# Minibinder variants against a pyridoxamine 5'-phosphate oxidase family protein

The target is a pyridoxamine 5'-phosphate oxidase family protein from Microbacteriaceae.

Target sequence: MGHNDAHAEFTKGVTMPTTELTEEHSMQLVADALVGRIVTAVGSVASIHPVSHTVVDGSIYFRTIPGDKLAALTVNAAVLFEADEIGEGSAWSVIVHGRARRLDDEPDELARISPQLRDPFIRGRRDAVVEVIPESISGRRFEPAEEDDDEVVIEPTD

Starting binder sequence: SKTYEEQKKELFEELEEALEKMKNGDRSKKTLKKIEETVGQLFQFFPEVMDDEHWLNLAELLKKLKREMQ

Folding the sequences together gives this model.
Amino acid sequence: MGHNDAHAEFTKGVTMPTTELTEEHSMQLVADALVGRIVTAVGSVASIHPVSHTVVDGSIYFRTIPGDKLAALTVNAAVLFEADEIGEGSAWSVIVHGRARRLDDEPDELARISPQLRDPFIRGRRDAVVEVIPESISGRRFEPAEEDDDEVVIEPTD
Amino acid sequence: SKTYEEQKKELFEELEEALEKMKNGDRSKKTLKKIEETVGQLFQFFPEVMDDEHWLNLAELLKKLKREMQ
Repeated sequence: MGHNDAHAEFTKGVTMPTTELTEEHSMQLVADALVGRIVTAVGSVASIHPVSHTVVDGSIYFRTIPGDKLAALTVNAAVLFEADEIGEGSAWSVIVHGRARRLDDEPDELARISPQLRDPFIRGRRDAVVEVIPESISGRRFEPAEEDDDEVVIEPTD
Repeated sequence: SKTYEEQKKELFEELEEALEKMKNGDRSKKTLKKIEETVGQLFQFFPEVMDDEHWLNLAELLKKLKREMQ
């Protein structure tokens, strides 16, 4: 019973194919996703913030609380937005490098965009609306390994 | 005014109520939008309320419901 045979079978079962997505398809996946994450940086320290986002006209929007750290960090800053999903037969990940800005001082634009966003977090407080303007978009799709006639067997076999 | 835990509990109860309406046949865009908004607020402001499996299941359910309600 060769140790090499069992080892080879395990190694073969780890490979997953990936496909690079177009920017258009990547943003459609982001638009269809319920939630995502914003990454901000202060010096060399990065922070990750979950957000409930909406995509409108190729930009990513979300609401937050004006006094929160996230609202302060998105006044005019380079950010990263990430969304992913693991579903039936495939998974995907999209990373968007962009520039965040607040719409607090843009009343006409805010009035235009607000009806297209999810309702604000309401407790008698004003919302901050952040726009992330994409500068680069990269998306990937990959299929989790599955056991069938055409796939490498994950479990050891003789 | 309301504590962190009270706000979290209220949002979760709102989610449960809206999900129950959908289970009972409500397919209105209003109820779907309420579920999406409540899930988004829980995710953004109270992410610890559910584990990753629950978030994935809710995301899949919402995608399915949105397709049904075209």

Every structure and binding effect described here is a computational prediction, not a measurement.

## Methionine in place of Gln7, tyrosine in place of Phe43

Carrying these replacements, the binder is predicted to attach less firmly than the starting design, which remains the current lead. Gln7, in helix 1, only grazes target Phe121, while Phe43, in helix 2, rests on target Val35 and Pro50. The variant has no reliable pose, and neither replacement can be singled out.

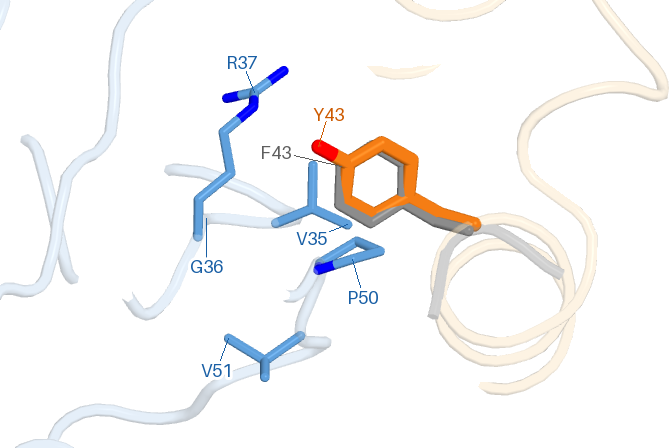
Tyrosine (orange) in place of Phe43 (gray), overlaid on the earlier pose near target Val35 and Pro50 (blue). The close-ups each come from a single predicted structure, whose polar contacts are dashed; the text follows the consensus of the predictions, so the two can differ.

## Arginine in place of Glu37

Consider arginine at this helix 2 position: predicted affinity is lowered relative to the current lead. Glu37 lies against target Arg118, close to the like charge of target Asp119. Arginine may trade that repulsion for one with Arg118, though its placement is uncertain.

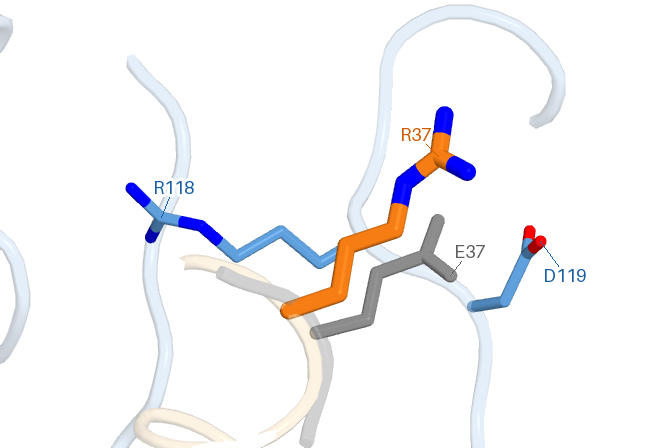
Arginine in place of Glu37, with target Arg118 and Asp119.

## Tyrosine in place of Val39, glutamine in place of Phe45

The prediction places this pair below the current lead. On helix 2, Val39 touches target Leu34, and Phe45 meets target Ile65 and Phe121. No dependable pose emerges; added bulk at 39 or lost hydrophobic surface at 45 could be responsible.

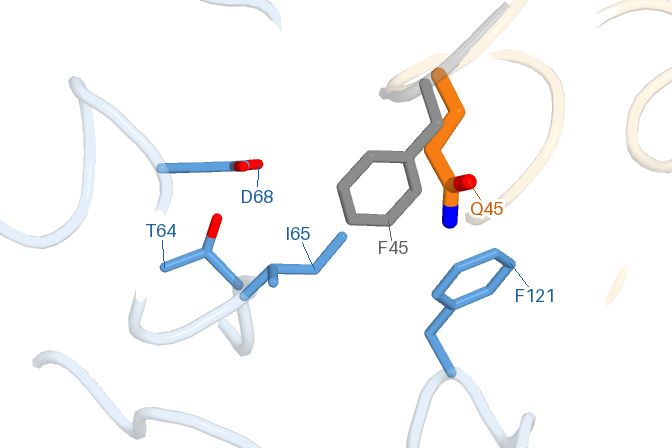
Glutamine in place of Phe45, overlaid on the earlier pose near target Ile65 and Phe121.

## Asparagine in place of Lys33, tyrosine in place of Glu37

The computed effect on binding is negative. Lys33, in helix 2, has no steady target contact in the current lead, while tyrosine removes Glu37's negative charge beside target Arg118. That loss may matter, but the new contacts are unresolved.

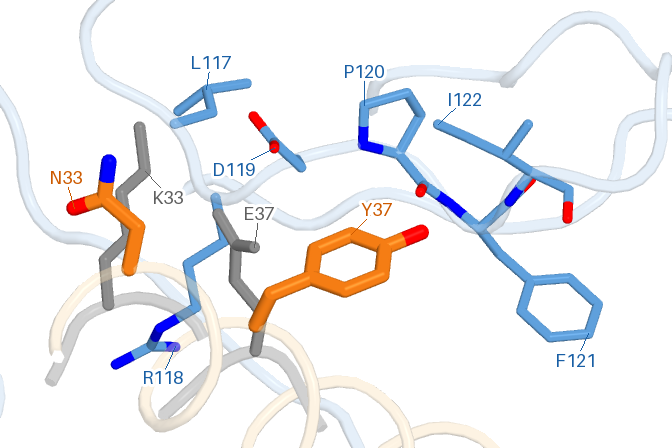
Asparagine and tyrosine in place of Lys33 and Glu37, overlaid on the earlier pose near target Arg118 and Asp119.

## Tyrosine in place of Glu37, leucine in place of Gln44

With this pair, the binder is expected to hold less firmly. Gln44, in helix 2, touches target Pro50 and Val51 and hydrogen-bonds to the target backbone at Ser52 and Arg63. Leucine's side chain cannot form those bonds, and the acid at 37 is also gone. The pose is too uncertain to say more.

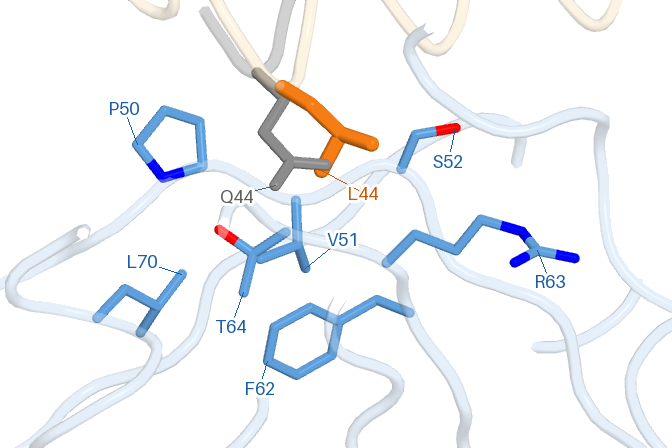
Leucine in place of Gln44, overlaid on the earlier pose near target Ser52 and Arg63.

## Isoleucine in place of Gln44

Consider isoleucine alone: modelled affinity falls below that of the current lead. The binder finds no convincing placement. Gln44's bonds to target Ser52 and Arg63 probably supply something that hydrophobic packing cannot replace.

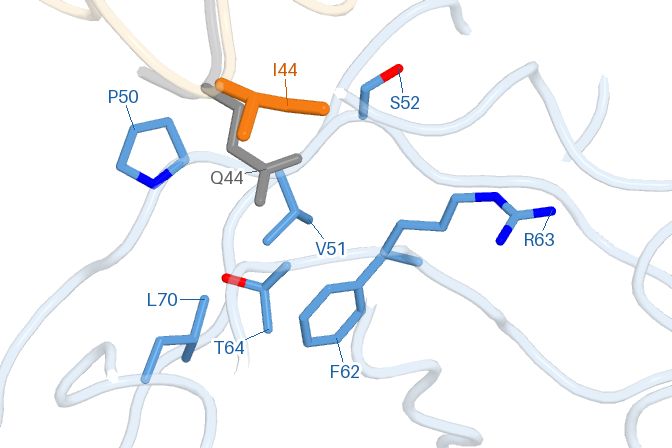
Isoleucine in place of Gln44, overlaid on the earlier pose near target Pro50, Ser52 and Arg63.

## Isoleucine in place of Glu37, lysine in place of Gln41

This design ranks below the current lead in predicted binding. Glu37 adjoins target Arg118, and Gln41, one helical turn along, touches target Phe121. Both replacements make this face more positive, which may disfavor an approach to Arg118, although no trustworthy pose confirms it.

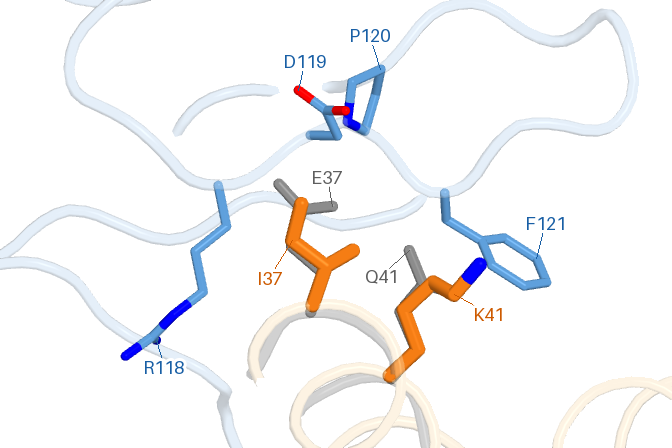
Isoleucine and lysine in place of Glu37 and Gln41, overlaid on the earlier pose near target Arg118 and Phe121.

## Aspartate in place of Glu37

The predicted effect of aspartate is positive, and this design becomes the current lead. Asp37 keeps the contact with target Arg118 and adds a salt bridge to it. It also touches target Asp119 and hydrogen-bonds to its backbone, despite the nearby like charge. Being one methylene shorter apparently positions the carboxylate better against this loop.

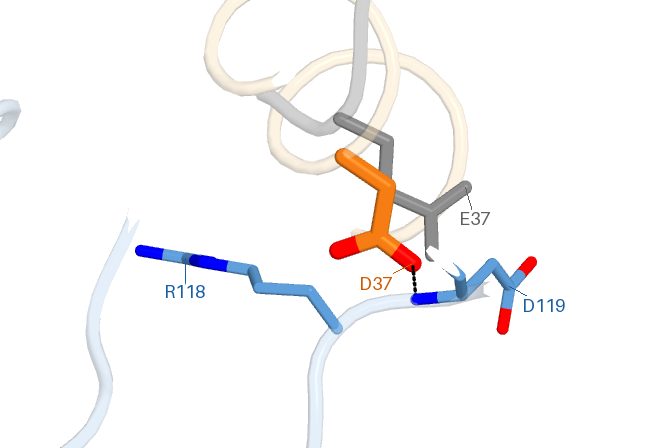
Aspartate in place of Glu37, with target Arg118 and Asp119.

## Glutamate in place of Asp37, asparagine in place of Phe45

Carrying both, the binder is predicted to attach far less firmly. It gives up the aspartate that bridges to target Arg118 and the ring that meets target Ile65 and Phe121. Either loss could contribute, and no reliable pose remains.

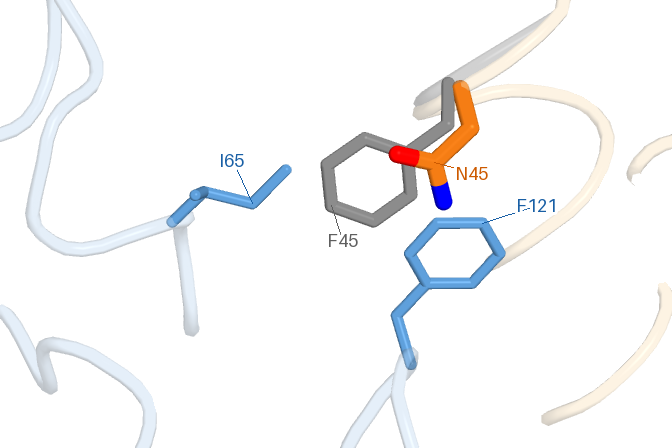
Asparagine in place of Phe45, overlaid on the earlier pose near target Ile65 and Phe121.

## Tyrosine in place of Phe45

Consider tyrosine here: relative to the current lead, computed affinity is lowered. The ring still meets target Ile65 and Phe121, and Tyr45 gains a hydrogen bond to the Ile65 backbone. However, binder Lys66 loses its bond to the backbone of target Asp32, so the local gain may come with a shift elsewhere.

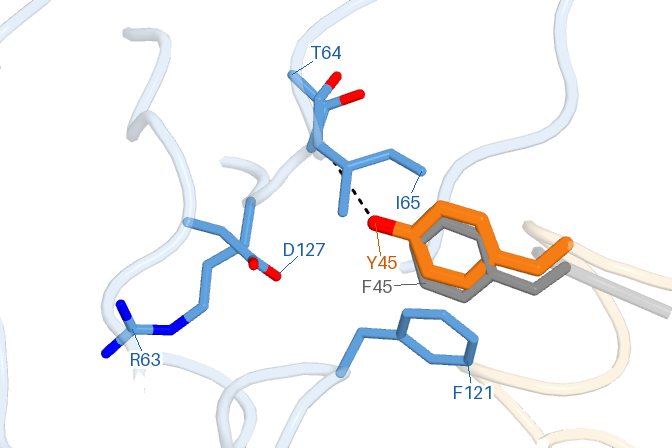
Tyrosine in place of Phe45, with target Ile65 and Phe121.

## Leucine in place of Phe46

The prediction puts leucine far below the current lead. Phe46, in the loop after helix 2, leans on target Phe121, and the variant cannot be placed with confidence. Since leucine is also hydrophobic, the size or flat shape of the ring probably matters.

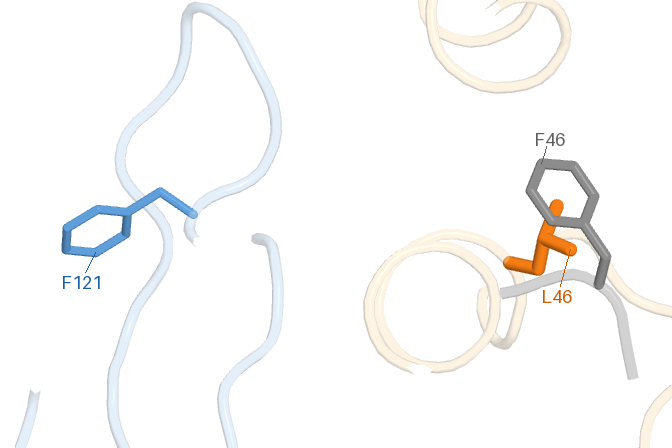
Leucine in place of Phe46, with target Phe121.

## Arginine in place of both Lys33 and Phe43

The modelled effect on binding is strongly negative. In the current lead, Lys33 bonds to the backbone of target Leu117 and forms a salt bridge with target Asp119, while Phe43 covers target Val35 and Pro50. A charge on that nonpolar patch is a plausible cost, but the replacements are not separated and the pose is unresolved.

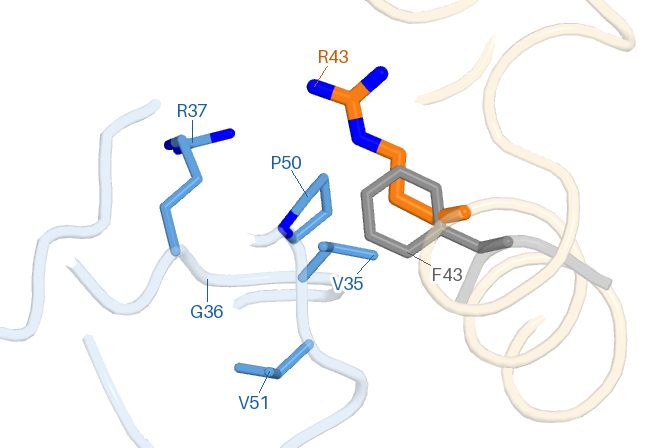
Arginine in place of Phe43, with target Val35, Arg37 and Pro50.

## Lysine in place of Leu11, valine in place of Leu62

Carrying this pair, the binder is expected to attach more firmly, and both pass into the current lead. Lys11, in helix 1, preserves leucine's contact with target Phe121 and adds a hydrogen bond to its backbone. Val62, in helix 4, touches target Leu34 as leucine does. Lysine's long chain and polar tip may explain the gain, but valine could contribute too.

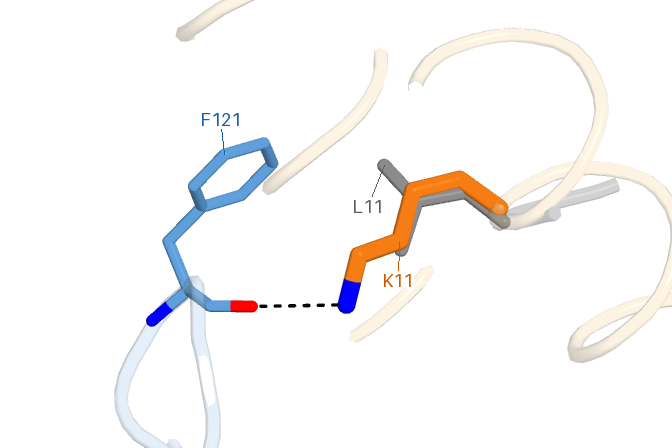
Lysine in place of Leu11, with target Phe121.

## Serine in place of Phe43, isoleucine in place of Glu60

Consider these together: predicted affinity is greatly lowered. Phe43 spans target Val35, Pro50 and Val51, whereas serine reaches only Val35. Binder Lys33, Glu36 and Val39 also lose contacts. Ile60, in helix 4, removes a like charge near target Glu85 but makes no steady contact. Losing the ring may loosen helix 2 enough to outweigh any such relief.

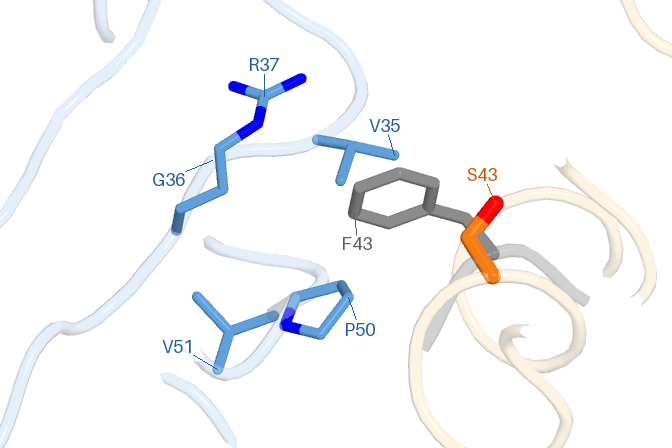
Serine in place of Phe43, with target Val35, Pro50 and Val51.

## Glutamate in place of Asp37

On its own, glutamate ranks far below the current lead in computed binding. It still touches target Arg118, but loses the salt bridge and the bond to the backbone of target Asp119. Binder Lys33 also loses its links to target Leu117 and Asp119, suggesting that the shorter acid supports a wider polar network.

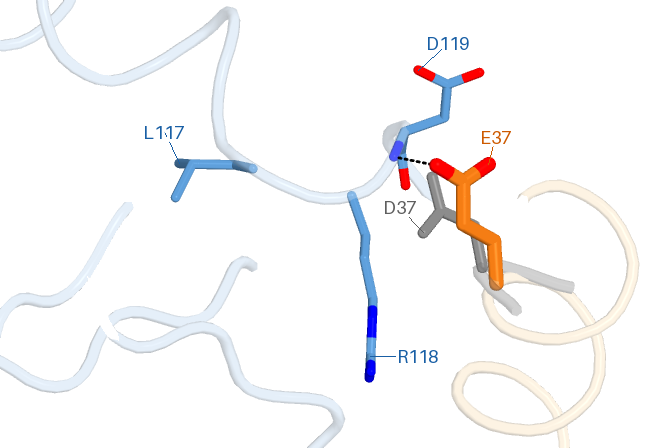
Glutamate in place of Asp37, with target Leu117, Arg118 and Asp119.

## Tyrosine in place of Phe43, glutamate in place of Asp51

The predicted effect is positive, making this design the current lead. Tyr43 retains the packing on target Val35, Pro50 and Val51 and adds hydrogen bonds to target Arg37 and the backbone of target Gly36. Position 51, in helix 3, has no steady contact before or after. Binder Asp37 and Gln44 lose packing against target Asp119 and Pro50, respectively.

The hydroxyl is a likely contributor, though it is not tested alone. Tyrosine's earlier loss alongside Met7 may reflect that partner or the different background.

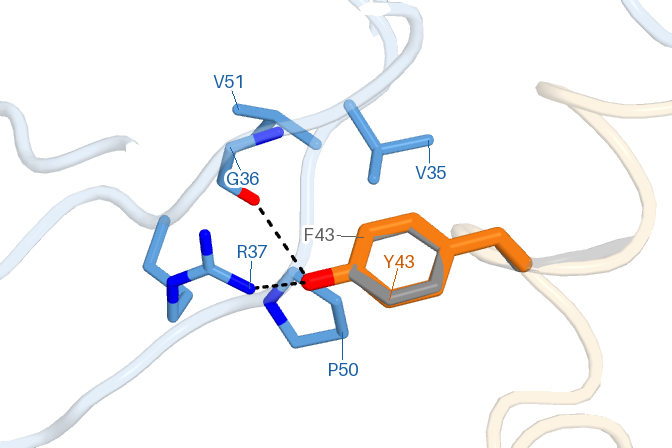
Tyrosine in place of Phe43, with target Val35, Gly36, Arg37 and Pro50.

## Tyrosine in place of Phe45, leucine in place of Ala59

With these replacements, the binder is predicted to hold more firmly, and both join the current lead. Ala59, in helix 4, scarcely reaches target Leu34, whereas leucine packs against it. Tyr45 keeps the ring's contacts with target Ile65 and Phe121. Binder Asp37 and Gln44 regain their lost packing and Tyr43 settles against target Gly36, while Glu36 loses packing on target Arg118.

Because Tyr45 alone ranks lower in an earlier background, better hydrophobic filling by Leu59 is a reasonable, unproven explanation.

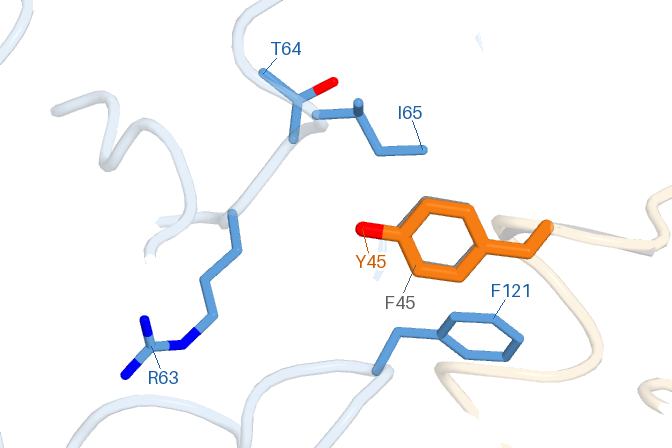
Tyrosine in place of Phe45, with target Arg63, Ile65 and Phe121.

## Glutamate in place of Asp37, phenylalanine in place of Tyr45

Consider this double reversion: modelled affinity drops far below that of the current lead. Phe45 keeps the same packing partners. Glu37 loses the salt bridge to target Arg118 and the backbone bond to target Asp119, and binder Lys33 and Glu36 lose their polar links to that loop. The resemblance to glutamate alone points to position 37.

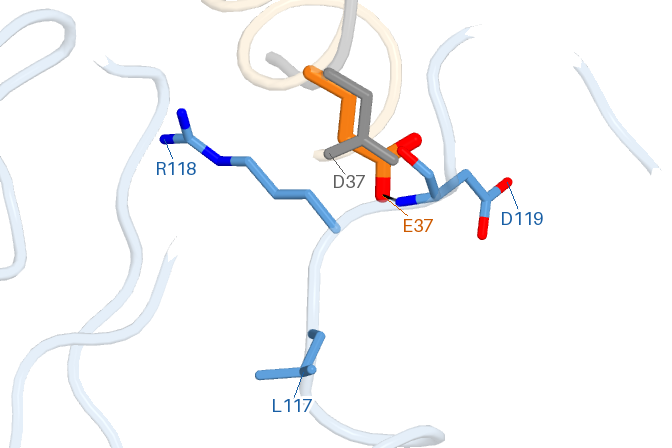
Glutamate in place of Asp37, with target Leu117, Arg118 and Asp119.

## Methionine in place of Gln41, serine in place of Gln44

The prediction places this design far below the current lead. Gln41 bonds to the target backbone at Asp119 and Pro120; methionine offers only packing, on target Asp119 and Phe121. Ser44 keeps the bond to target Ser52 but loses target Arg63, Pro50 and Val51.

Binder Tyr45 gains a hydrogen bond to target Asp127, but Lys33 loses its backbone bond, and Glu36 and Asp37 lose their salt bridges to target Arg118. One or both glutamines probably help seat helix 2.

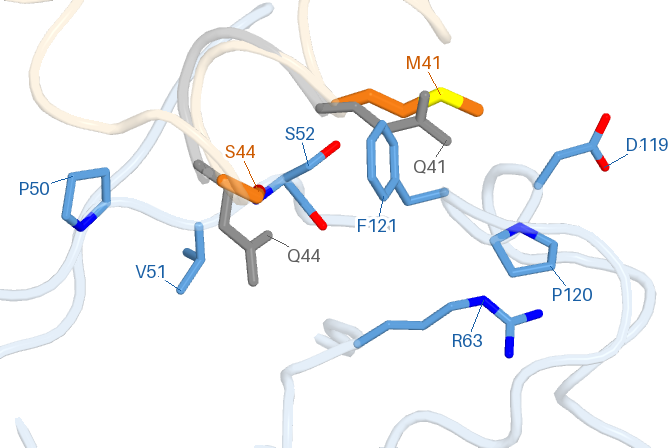
Methionine and serine in place of Gln41 and Gln44, with target Ser52, Arg63, Asp119 and Pro120.

## The final design and what the target favors

The best design combines Lys11, Asp37, Tyr43, Tyr45, Glu51, Leu59 and Val62. Its predicted binding is far better than the start's, and its interface is modelled with confidence.

Final binder sequence: SKTYEEQKKEKFEELEEALEKMKNGDRSKKTLKKIEDTVGQLYQYFPEVMEDEHWLNLLELVKKLKREMQ

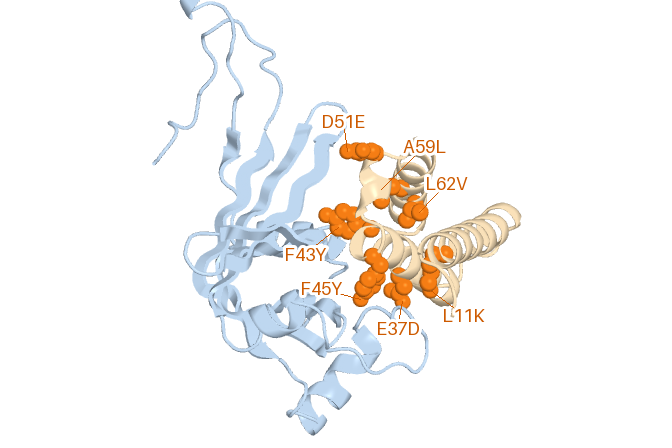
The final complex, with the target pale blue, the binder pale orange and side chains that differ from the start as orange spheres.

The predictions favor a binder whose helix 2 makes precise polar contacts, many with the target backbone. Aspartate at 37 is the best-isolated preference, engaging the target's Leu117 to Asp119 stretch alongside binder Lys33 and Glu36. Glutamines at 41 and 44 supply amides with enough reach to bond to the backbone.

Around these, the predictions favor aromatic rings: tyrosine at 43 over target Val35, Pro50 and Val51, phenylalanine or tyrosine at 45 against target Ile65 and Phe121, and phenylalanine at 46 on Phe121. Lysine at 11 also meets target Phe121, while leucine at 59 and valine at 62 cover target Leu34, although support for these three comes only from paired replacements.

The predictions disfavor a longer acid or a positive charge at 37, a nonpolar side chain at 44 and leucine at 46. Designs lacking a ring at 43 or 45 also rank lower, always with a second replacement present. An added hydrogen bond is not enough by itself, and is best judged together with the contacts kept or lost across the interface.